Mutations in an antibody Fv designed against a GIY-YIG domain-containing protein

The target was a GIY-YIG domain-containing protein, or possibly one domain of it: MYFVYLLGCKDGSIYTGITNDLKQRLNRHKKGKGGNYTRAKGAEKILYTEQHANRSSALKREAEIKRLTRQKKLDLIQSSA

The starting Fv, numbered sequentially along each chain, was: VH: EVQLLESGGDLIQPGGSLRLSCAASGVTLSNYDMSWVRQAPGKGLEWVSIIADFGLTEYADSVKGRFTISRDNSKNTLYLQMHSLRAEDTAVYYCARELGYIRFDVWGKGTTVTVSS VL: DIVMTQSPSFLSASVGDRVTITCRASQGIEFVLAWYQQKPGKAPKLLIQAATRLQSGVPSRFSGSGSGTEFTLTISSLQPEDFATYYCQQLWVYPDTFGQGTKVEIK

The predicted pose of the binder on its target:
Amino acid sequence: MYFVYLLGCKDGSIYTGITNDLKQRLNRHKKGKGGNYTRAKGAEKILYTEQHANRSSALKREAEIKRLTRQKKLDLIQSSA
Amino acid sequence: EVQLLESGGDLIQPGGSLRLSCAASGVTLSNYDMSWVRQAPGKGLEWVSIIADFGLTEYADSVKGRFTISRDNSKNTLYLQMHSLRAEDTAVYYCARELGYIRFDVWGKGTTVTVSS
Amino acid sequence: DIVMTQSPSFLSASVGDRVTITCRASQGIEFVLAWYQQKPGKAPKLLIQAATRLQSGVPSRFSGSGSGTEFTLTISSLQPEDFATYYCQQLWVYPDTFGQGTKVEIK
Repeated sequence: MYFVYLLGCKDGSIYTGITNDLKQRLNRHKKGKGGNYTRAKGAEKILYTEQHANRSSALKREAEIKRLTRQKKLDLIQSSA
Repeated sequence: EVQLLESGGDLIQPGGSLRLSCAASGVTLSNYDMSWVRQAPGKGLEWVSIIADFGLTEYADSVKGRFTISRDNSKNTLYLQMHSLRAEDTAVYYCARELGYIRFDVWGKGTTVTVSS
Repeated sequence: DIVMTQSPSFLSASVGDRVTITCRASQGIEFVLAWYQQKPGKAPKLLIQAATRLQSGVPSRFSGSGSGTEFTLTISSLQPEDFATYYCQQLWVYPDTFGQGTKVEIK
């Protein structure tokens, strides 16, 4: 089970990532161990998740989401119900 | 229909401990972020704590180190364990479901905690 | 922490009036703001999600607008049942702070 997620950051930016463990991944982001982007931007809160059965599907979707404009990423967050 | 029911509120002396429960029906709690929100008499709403669907917990600074949020998935019940209670913890305590990480769409009726000597 | 400041804290209006409540965030929260109505002795009730989206079952006289740091809840024609206290809440970052509330009294 993999997740594609959107992470809200302190500076208002939106980070896109994948993980098989949301709790562990968010803890690493908040401790500055989630990579250069989130360490510099200040990871705060998961605002959107999608479930995927396998890593390949999640990676494809992550790439699609990373190409979206900021407004389209915000649309995804608003569409979660 | 989703329903949340809090219990465990009581009159207690400063320094005491209390555990609040929030029993859920019509929903599997572990699928959602669940929060405690409190309201002191005549005052506004104050967010207290959250347990995310993926297990992360966060706390307001005013309760950090004294309160522990948890859930028992087999009982479909959310808990707030409170220690070192103070007069300022006097409030109605609500549990609430966070839907889509961006709103609290279902609230319980609340349970009252009074901390008084 | 993001401080949410509502204005006014109190307002008194007549049935049929257009009522506007403002909520200001101390930093940008995009659209990640909810509005709640709370009547005396009751739990809060969700009115507006994502700054502008009306919750199912909420009368259409309620609307929300704004993004970033400035947000508005509007009641287009105040009804007797709208006597309540209204709260905004940001959910962009923890803690998910609330505004201090706006009490609406019917004249």

All structures and effects on binding described here were computed, and none was measured.

The first variant carried light-chain D96->Q in CDR-L3, where the aspartate formed a salt bridge with K45 on a target strand. It came out ahead in the prediction and became the working design. The glutamine only grazed K45, while heavy-chain L56 gained contact with target K30 and light-chain W92 with target L74. Heavy-chain E98 also paired with K45, so a second carboxylate may have cost more to bury than it returned.

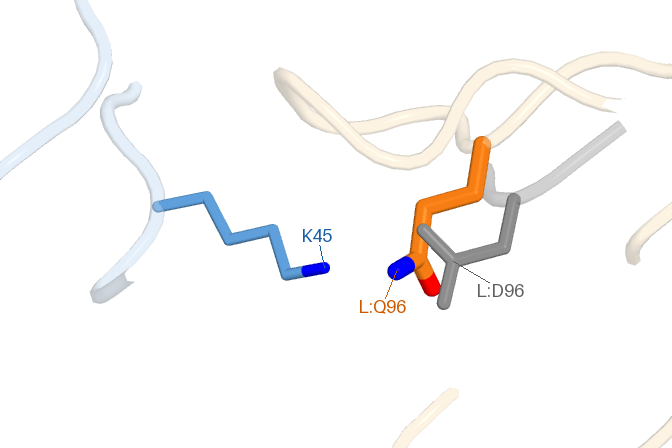
Light-chain D96->Q beside target K45, with the old side chain in gray, the new one in orange and the target in blue. Here and below, any dashes link polar atoms that lie close in one sampled model; a bond that most other predictions lack is treated as absent in the text.

Light-chain V93->Q replaced a CDR-L3 valine that brushed target G8, C9, K10 and K45. Predicted binding was essentially unchanged, and the valine stayed. The glutamine lay against target E44 and hydrogen-bonded to the backbone of K10, but light-chain Q27 lost its own bond to that backbone. One interaction had apparently been traded for another.

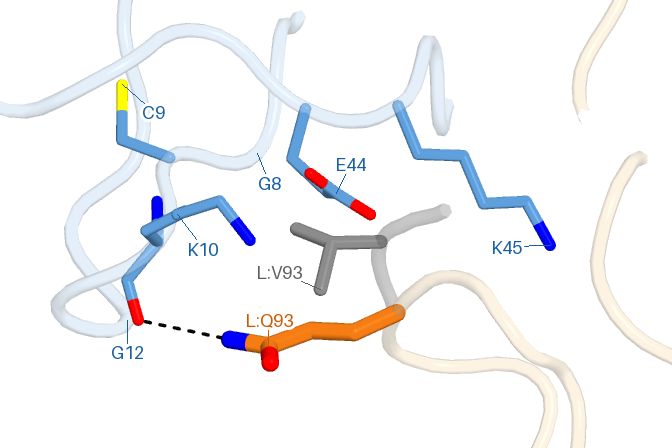
Light-chain V93->Q with target G8, C9, K10, G12, E44 and K45.

In CDR-H2, heavy-chain T57->E altered a threonine in marginal contact with target K30. The variant finished about level with the working design and was set aside. The glutamate made no lasting contact with the target, so the nearby lysine evidently offered it no salt bridge.

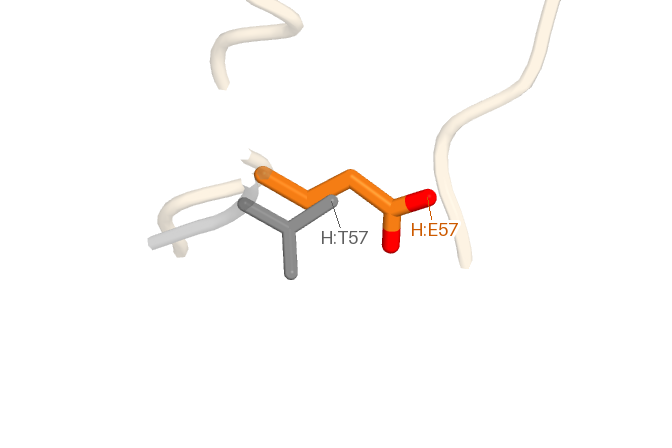
Heavy-chain T57->E, with no target residue near enough to be drawn.

Light-chain A50->P changed a CDR-L2 alanine that just reached Q78 on a target helix. The mutation was predicted to impair binding and was dropped. Proline sat more closely against Q78, but light-chain R53 lost both its packing and its hydrogen bond there, and heavy-chain L56 lost target K30. The rigid ring may have distorted the loop or shifted the binder on the target.

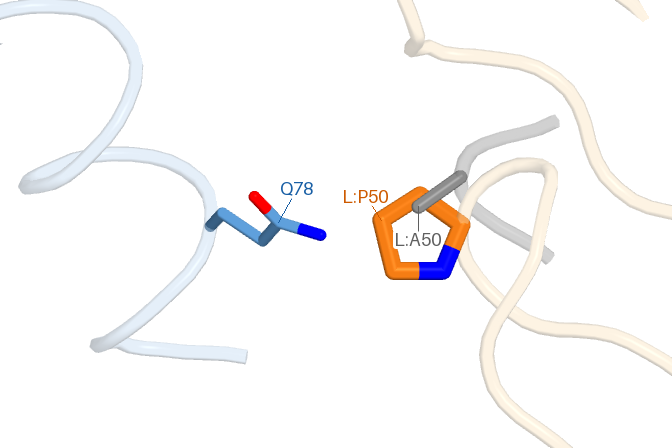
Light-chain A50->P beside target Q78.

Light-chain E30->L removed a CDR-L1 glutamate that formed a salt bridge with target R70 and rested against L74. This variant came out behind in the prediction and was not kept. Leucine touched target I14 and L74, but the salt bridge was gone, and light-chain W92 lost those same hydrophobic partners. The leucine probably gave up a useful charge pair only to compete with the tryptophan.

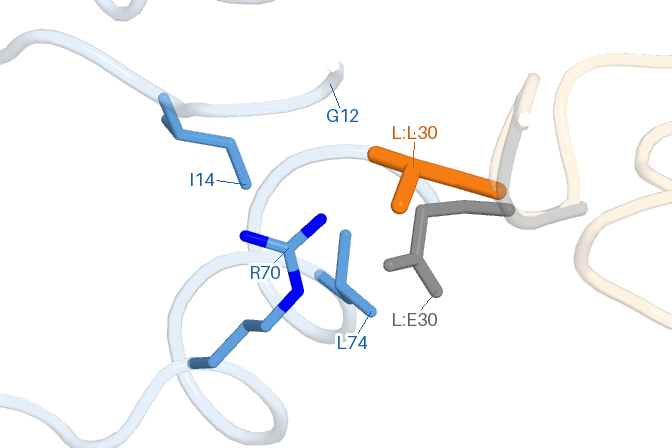
Light-chain E30->L among target G12, I14, R70 and L74.

Light-chain L91->W and Y94->R were made together in CDR-L3. L91 hydrogen-bonded through its backbone to target K45, and Y94 lay against the same lysine. The pair fell far behind in the prediction and was discarded. No reliable binding arrangement emerged. A bulky indole might have crowded the site and an arginine might have repelled K45, but the effects could not be separated.

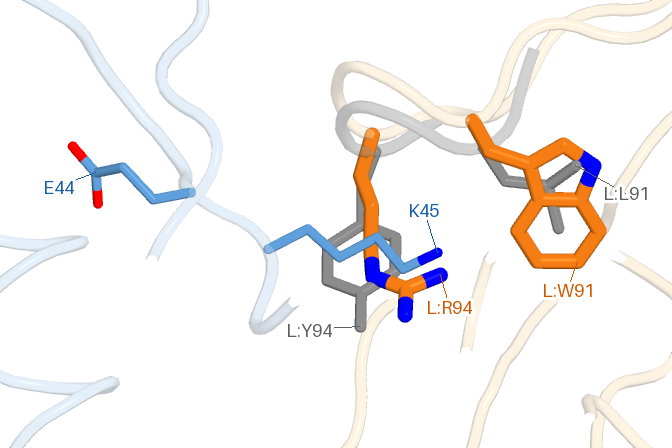
Light-chain L91->W and Y94->R overlaid on the earlier design's pose, with target E44 and K45.

Heavy-chain L56->V shortened a CDR-H2 side chain that leaned on L26 and K30 of a target helix. It made little difference to predicted binding, and the leucine was retained. Valine kept K30 and exchanged L26 for K23, suggesting that either aliphatic residue could cover this face of the helix.

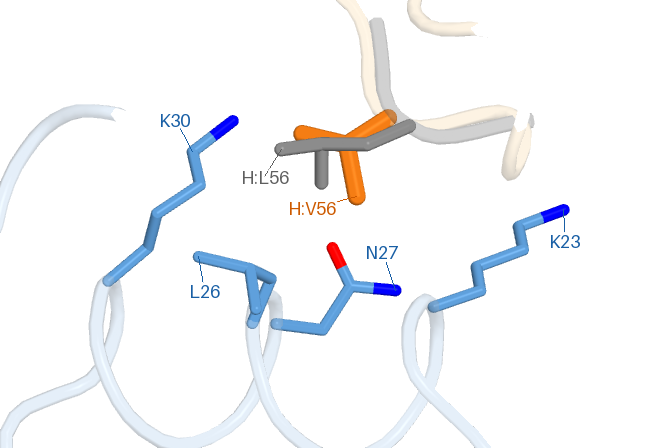
Heavy-chain L56->V with target K23, L26, N27 and K30.

Light-chain R53->T replaced a CDR-L2 arginine that lay along target Q78 and hydrogen-bonded to its backbone. The prediction hardly moved, and the working design kept its arginine. Threonine made only glancing contact with Q78, which implied that the hydrogen bond was dispensable.

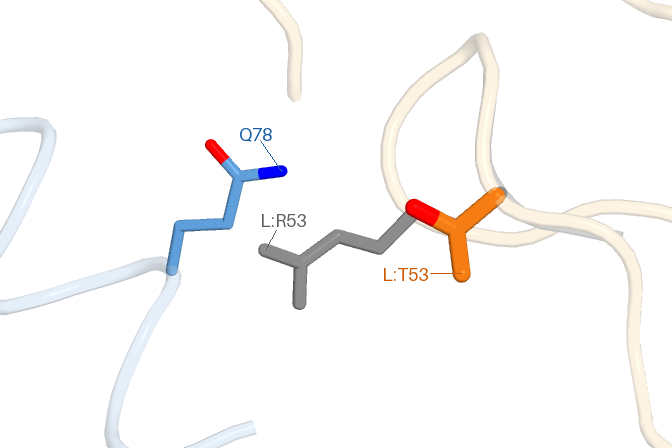
Light-chain R53->T beside target Q78.

The same arginine, with its contacts to target Q78, was then changed by light-chain R53->I. This was predicted to impair binding severely and was rejected. The complex could not be modelled with confidence. Since threonine had been tolerated, neither loss of the hydrogen bond nor beta-branching explained the result. The position may prefer a polar side chain, although the contacts did not establish this.

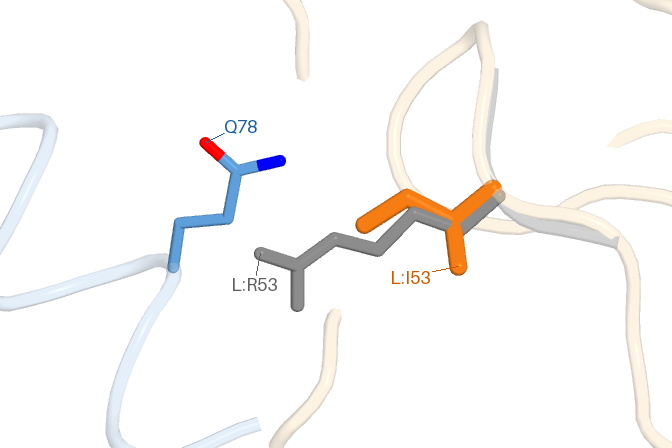
Light-chain R53->I overlaid on the earlier design's pose, with target Q78.

Light-chain W92->I altered a CDR-L3 tryptophan that covered target G8, G12, I14, L47 and L74 and hydrogen-bonded to the backbone of C9. The variant came out behind in the prediction and went no further. Isoleucine reached only G12, and heavy-chain L56 lost contact with target K30. Glycines leave room for a flat ring to approach the backbone, and a smaller aliphatic group could presumably neither span this patch nor supply the hydrogen bond.

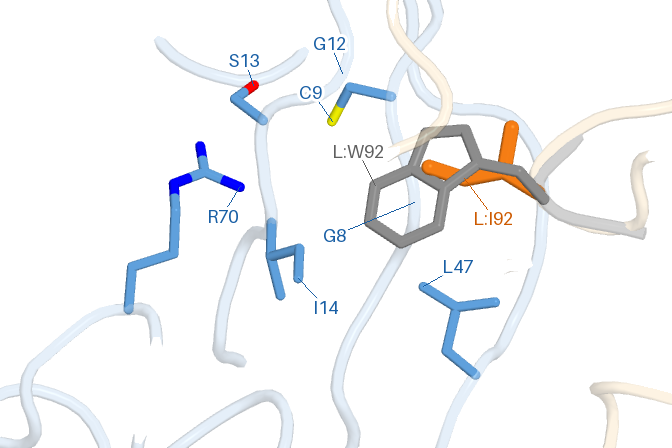
Light-chain W92->I with target G8, C9, G12, S13, I14, L47 and R70.

Another variant combined light-chain A50->L and V93->Y. The alanine lightly touched target Q78, and the valine skimmed G8, C9, K10 and K45. Together the mutations were predicted to impair binding greatly, and neither was adopted. The binder's placement became uncertain. Both added bulk at the interface, so crowding was plausible, but either could have been responsible.

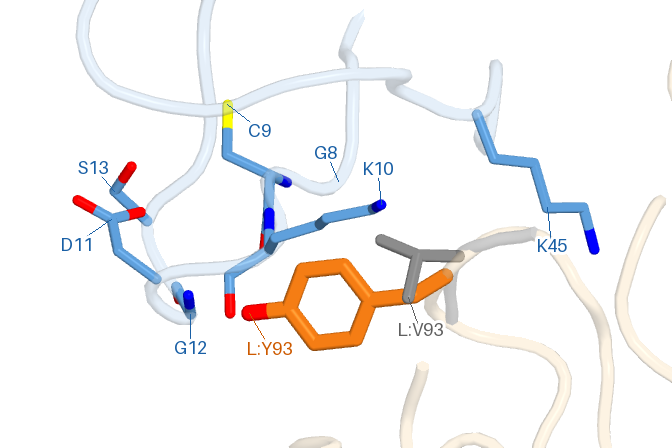
Light-chain V93->Y overlaid on the earlier design's pose, with target G8, C9, K10, D11, G12, S13 and K45.

Light-chain Y94->E put an acid in place of the tyrosine lying against target K45. It came out far behind in the prediction, so the tyrosine remained. No dependable model of the complex resulted. Although glutamate might have paired with the lysine, it also brought negative charge near target E44 and removed a ring that probably sheltered the lysine's aliphatic stem. Loss of that ring would fit the earlier variant containing Y94->R as well.

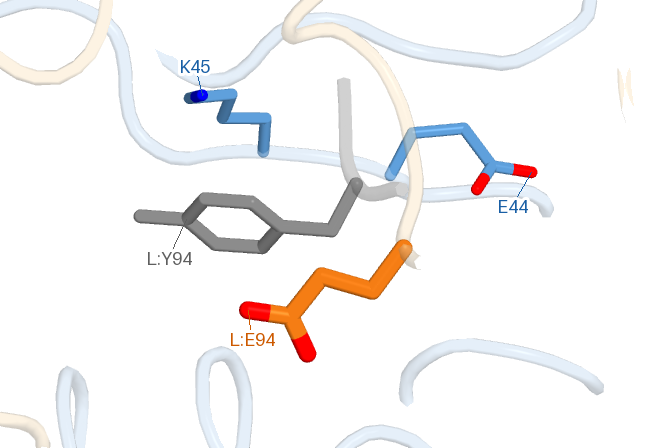
Light-chain Y94->E with target E44 and K45.

Heavy-chain E98->K and Y101->D were introduced together in CDR-H3. E98 formed a salt bridge with target K45, while Y101 made a backbone hydrogen bond to K45 and stretched along I46, L47, Y48 and T49. Predicted binding was heavily impaired, and the working design stood. The variant had no well-defined position on the target. Placing a lysine opposite K45 and replacing an aromatic ring with a short acid on a largely hydrophobic strand could each have contributed.

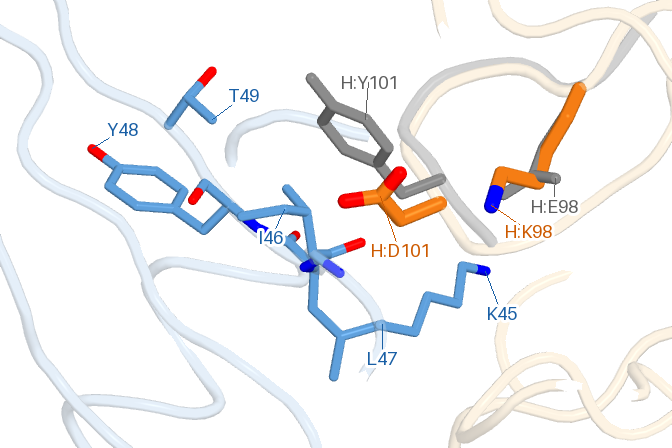
Heavy-chain E98->K and Y101->D overlaid on the earlier design's pose, with target K45, I46, L47, Y48 and T49.

Light-chain W92->Q returned to the tryptophan that spanned target G8, G12, I14, L47 and L74 and bonded to the C9 backbone. The prediction put this variant far behind, and it was abandoned. Unlike the isoleucine variant, it yielded no credible complex. Glutamine can donate a hydrogen bond but offers little nonpolar surface, so the two substitutions together suggested that broad hydrophobic coverage mattered most here.

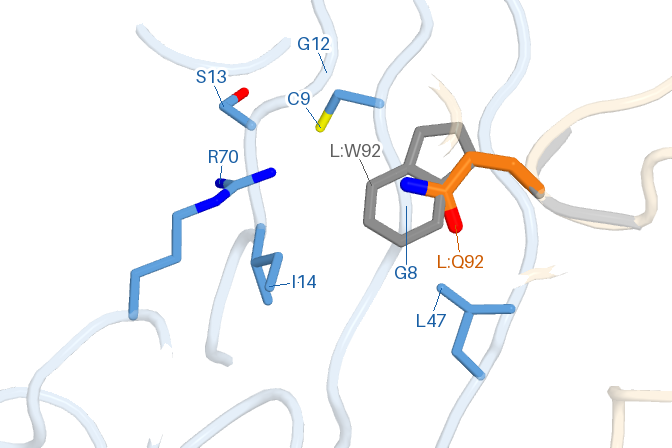
Light-chain W92->Q overlaid on the earlier design's pose, with target G8, C9, G12, S13, I14, L47 and R70.

Heavy-chain N31->S in CDR-H1 was paired with heavy-chain L99->K in CDR-H3. Neither original residue touched the target consistently. The combination was predicted to improve binding, and both mutations entered the working design. The new residues also stayed clear of the target, and light-chain W92 lost its contact with target L74, so the contacts did not account for the gain. An effect on loop shape or solvent exposure was possible, but could not be assigned to either mutation.

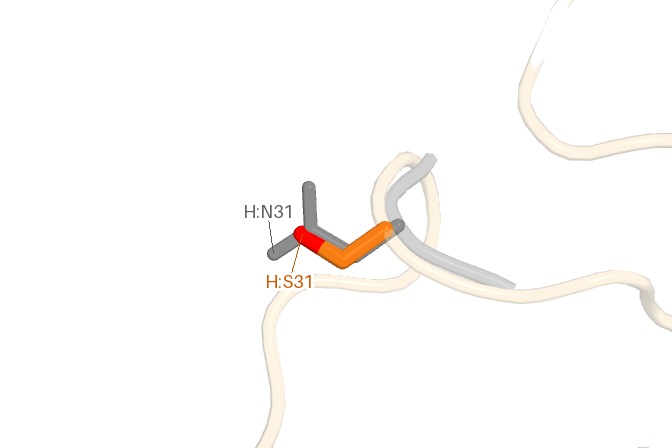
Heavy-chain N31->S, with no target residue within drawing range.

Light-chain L91->E was combined with light-chain V93->Y. The backbone of L91 hydrogen-bonded to target K45, and V93 now rested against E44. This variant came out far behind in the prediction and was not carried forward. Its mode of binding was left unresolved. A backbone bond does not itself require leucine, so a buried charge at 91 or excess bulk at 93 seemed more likely causes, though neither mutation was examined alone.

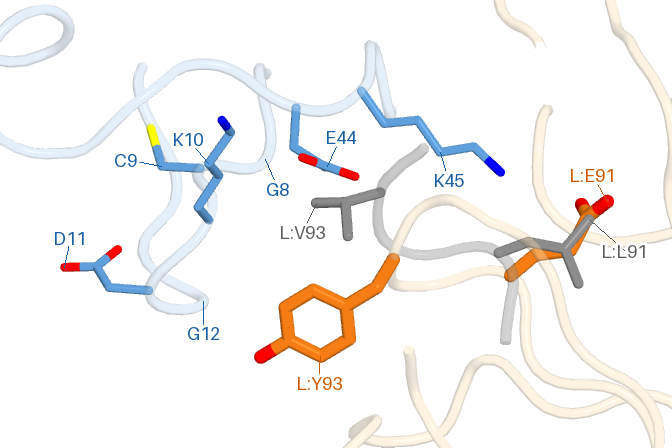
Light-chain L91->E and V93->Y with target G8, C9, K10, D11, G12, E44 and K45.

Heavy-chain D53->S changed a CDR-H2 aspartate with no persistent target contact. It was predicted to improve binding and joined the working design. Serine made no regular contact either, leaving no direct explanation. It may have helped position the neighbouring heavy-chain F54, which lay against target L22, K23, L26 and I46.

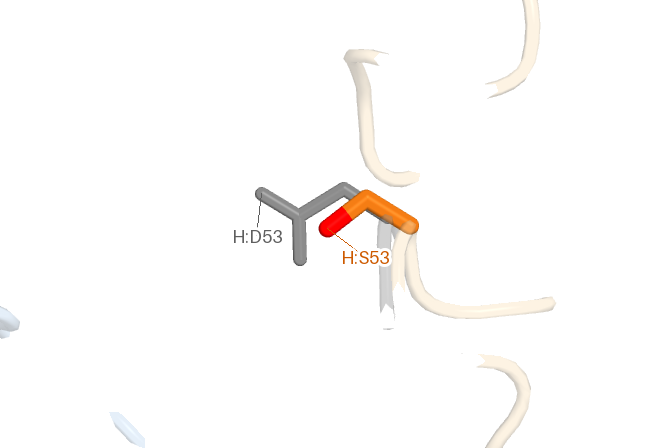
Heavy-chain D53->S, with no target residue close enough to appear.

The best design overall thus carried light-chain D96->Q and heavy-chain N31->S, D53->S and L99->K. It came out far ahead of the starting Fv in the prediction, and its interface was modelled with confidence.

Its sequence was: VH: EVQLLESGGDLIQPGGSLRLSCAASGVTLSSYDMSWVRQAPGKGLEWVSIIASFGLTEYADSVKGRFTISRDNSKNTLYLQMHSLRAEDTAVYYCAREKGYIRFDVWGKGTTVTVSS VL: DIVMTQSPSFLSASVGDRVTITCRASQGIEFVLAWYQQKPGKAPKLLIQAATRLQSGVPSRFSGSGSGTEFTLTISSLQPEDFATYYCQQLWVYPQTFGQGTKVEIK

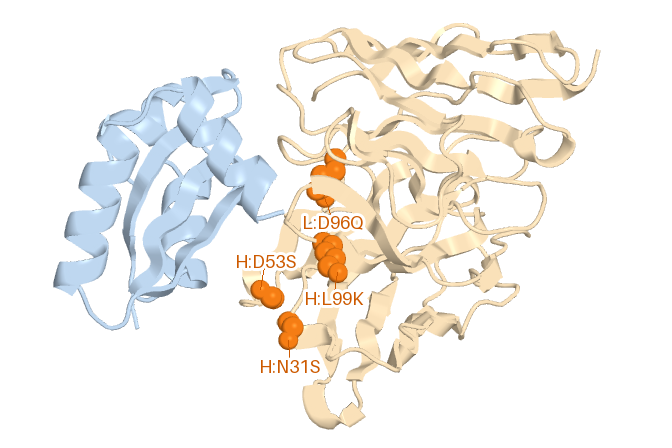
The whole final complex, with the target in pale blue, the binder in pale orange and the side chains that differ from the start as orange spheres.

For this target, the predictions favored aromatic side chains over the strands and adjoining helices. Light-chain W92 had the clearest support, covering the target patch around G8, G12, I14, L47 and L74, and light-chain Y94 appeared to be needed against K45. Heavy-chain Y101 along target I46 to T49, heavy-chain F54 near target L22 and L26, and light-chain F31 against target L74, I77 and Q78 also carried the modelled interface, although none was mutated alone. Acids were favored selectively. Light-chain E30 paired with target R70, and heavy-chain E58 and E98 with target K30 and K45, but neutral glutamine was preferred at light-chain 96 and serine at heavy-chain 53.

The predictions tolerated leucine or valine at heavy-chain 56, valine or glutamine at light-chain 93, and arginine or threonine at light-chain 53. They argued against shrinking light-chain W92, placing charge at light-chain 94, exchanging light-chain E30 for leucine, and using proline at light-chain 50 or isoleucine at light-chain 53. Bulky or charged replacements at light-chain 91, and tyrosine at light-chain 93, were disfavored only in combinations. Overall, the predictions favored preserving the aromatic contacts while adjusting the residues around them, including some that did not touch the target.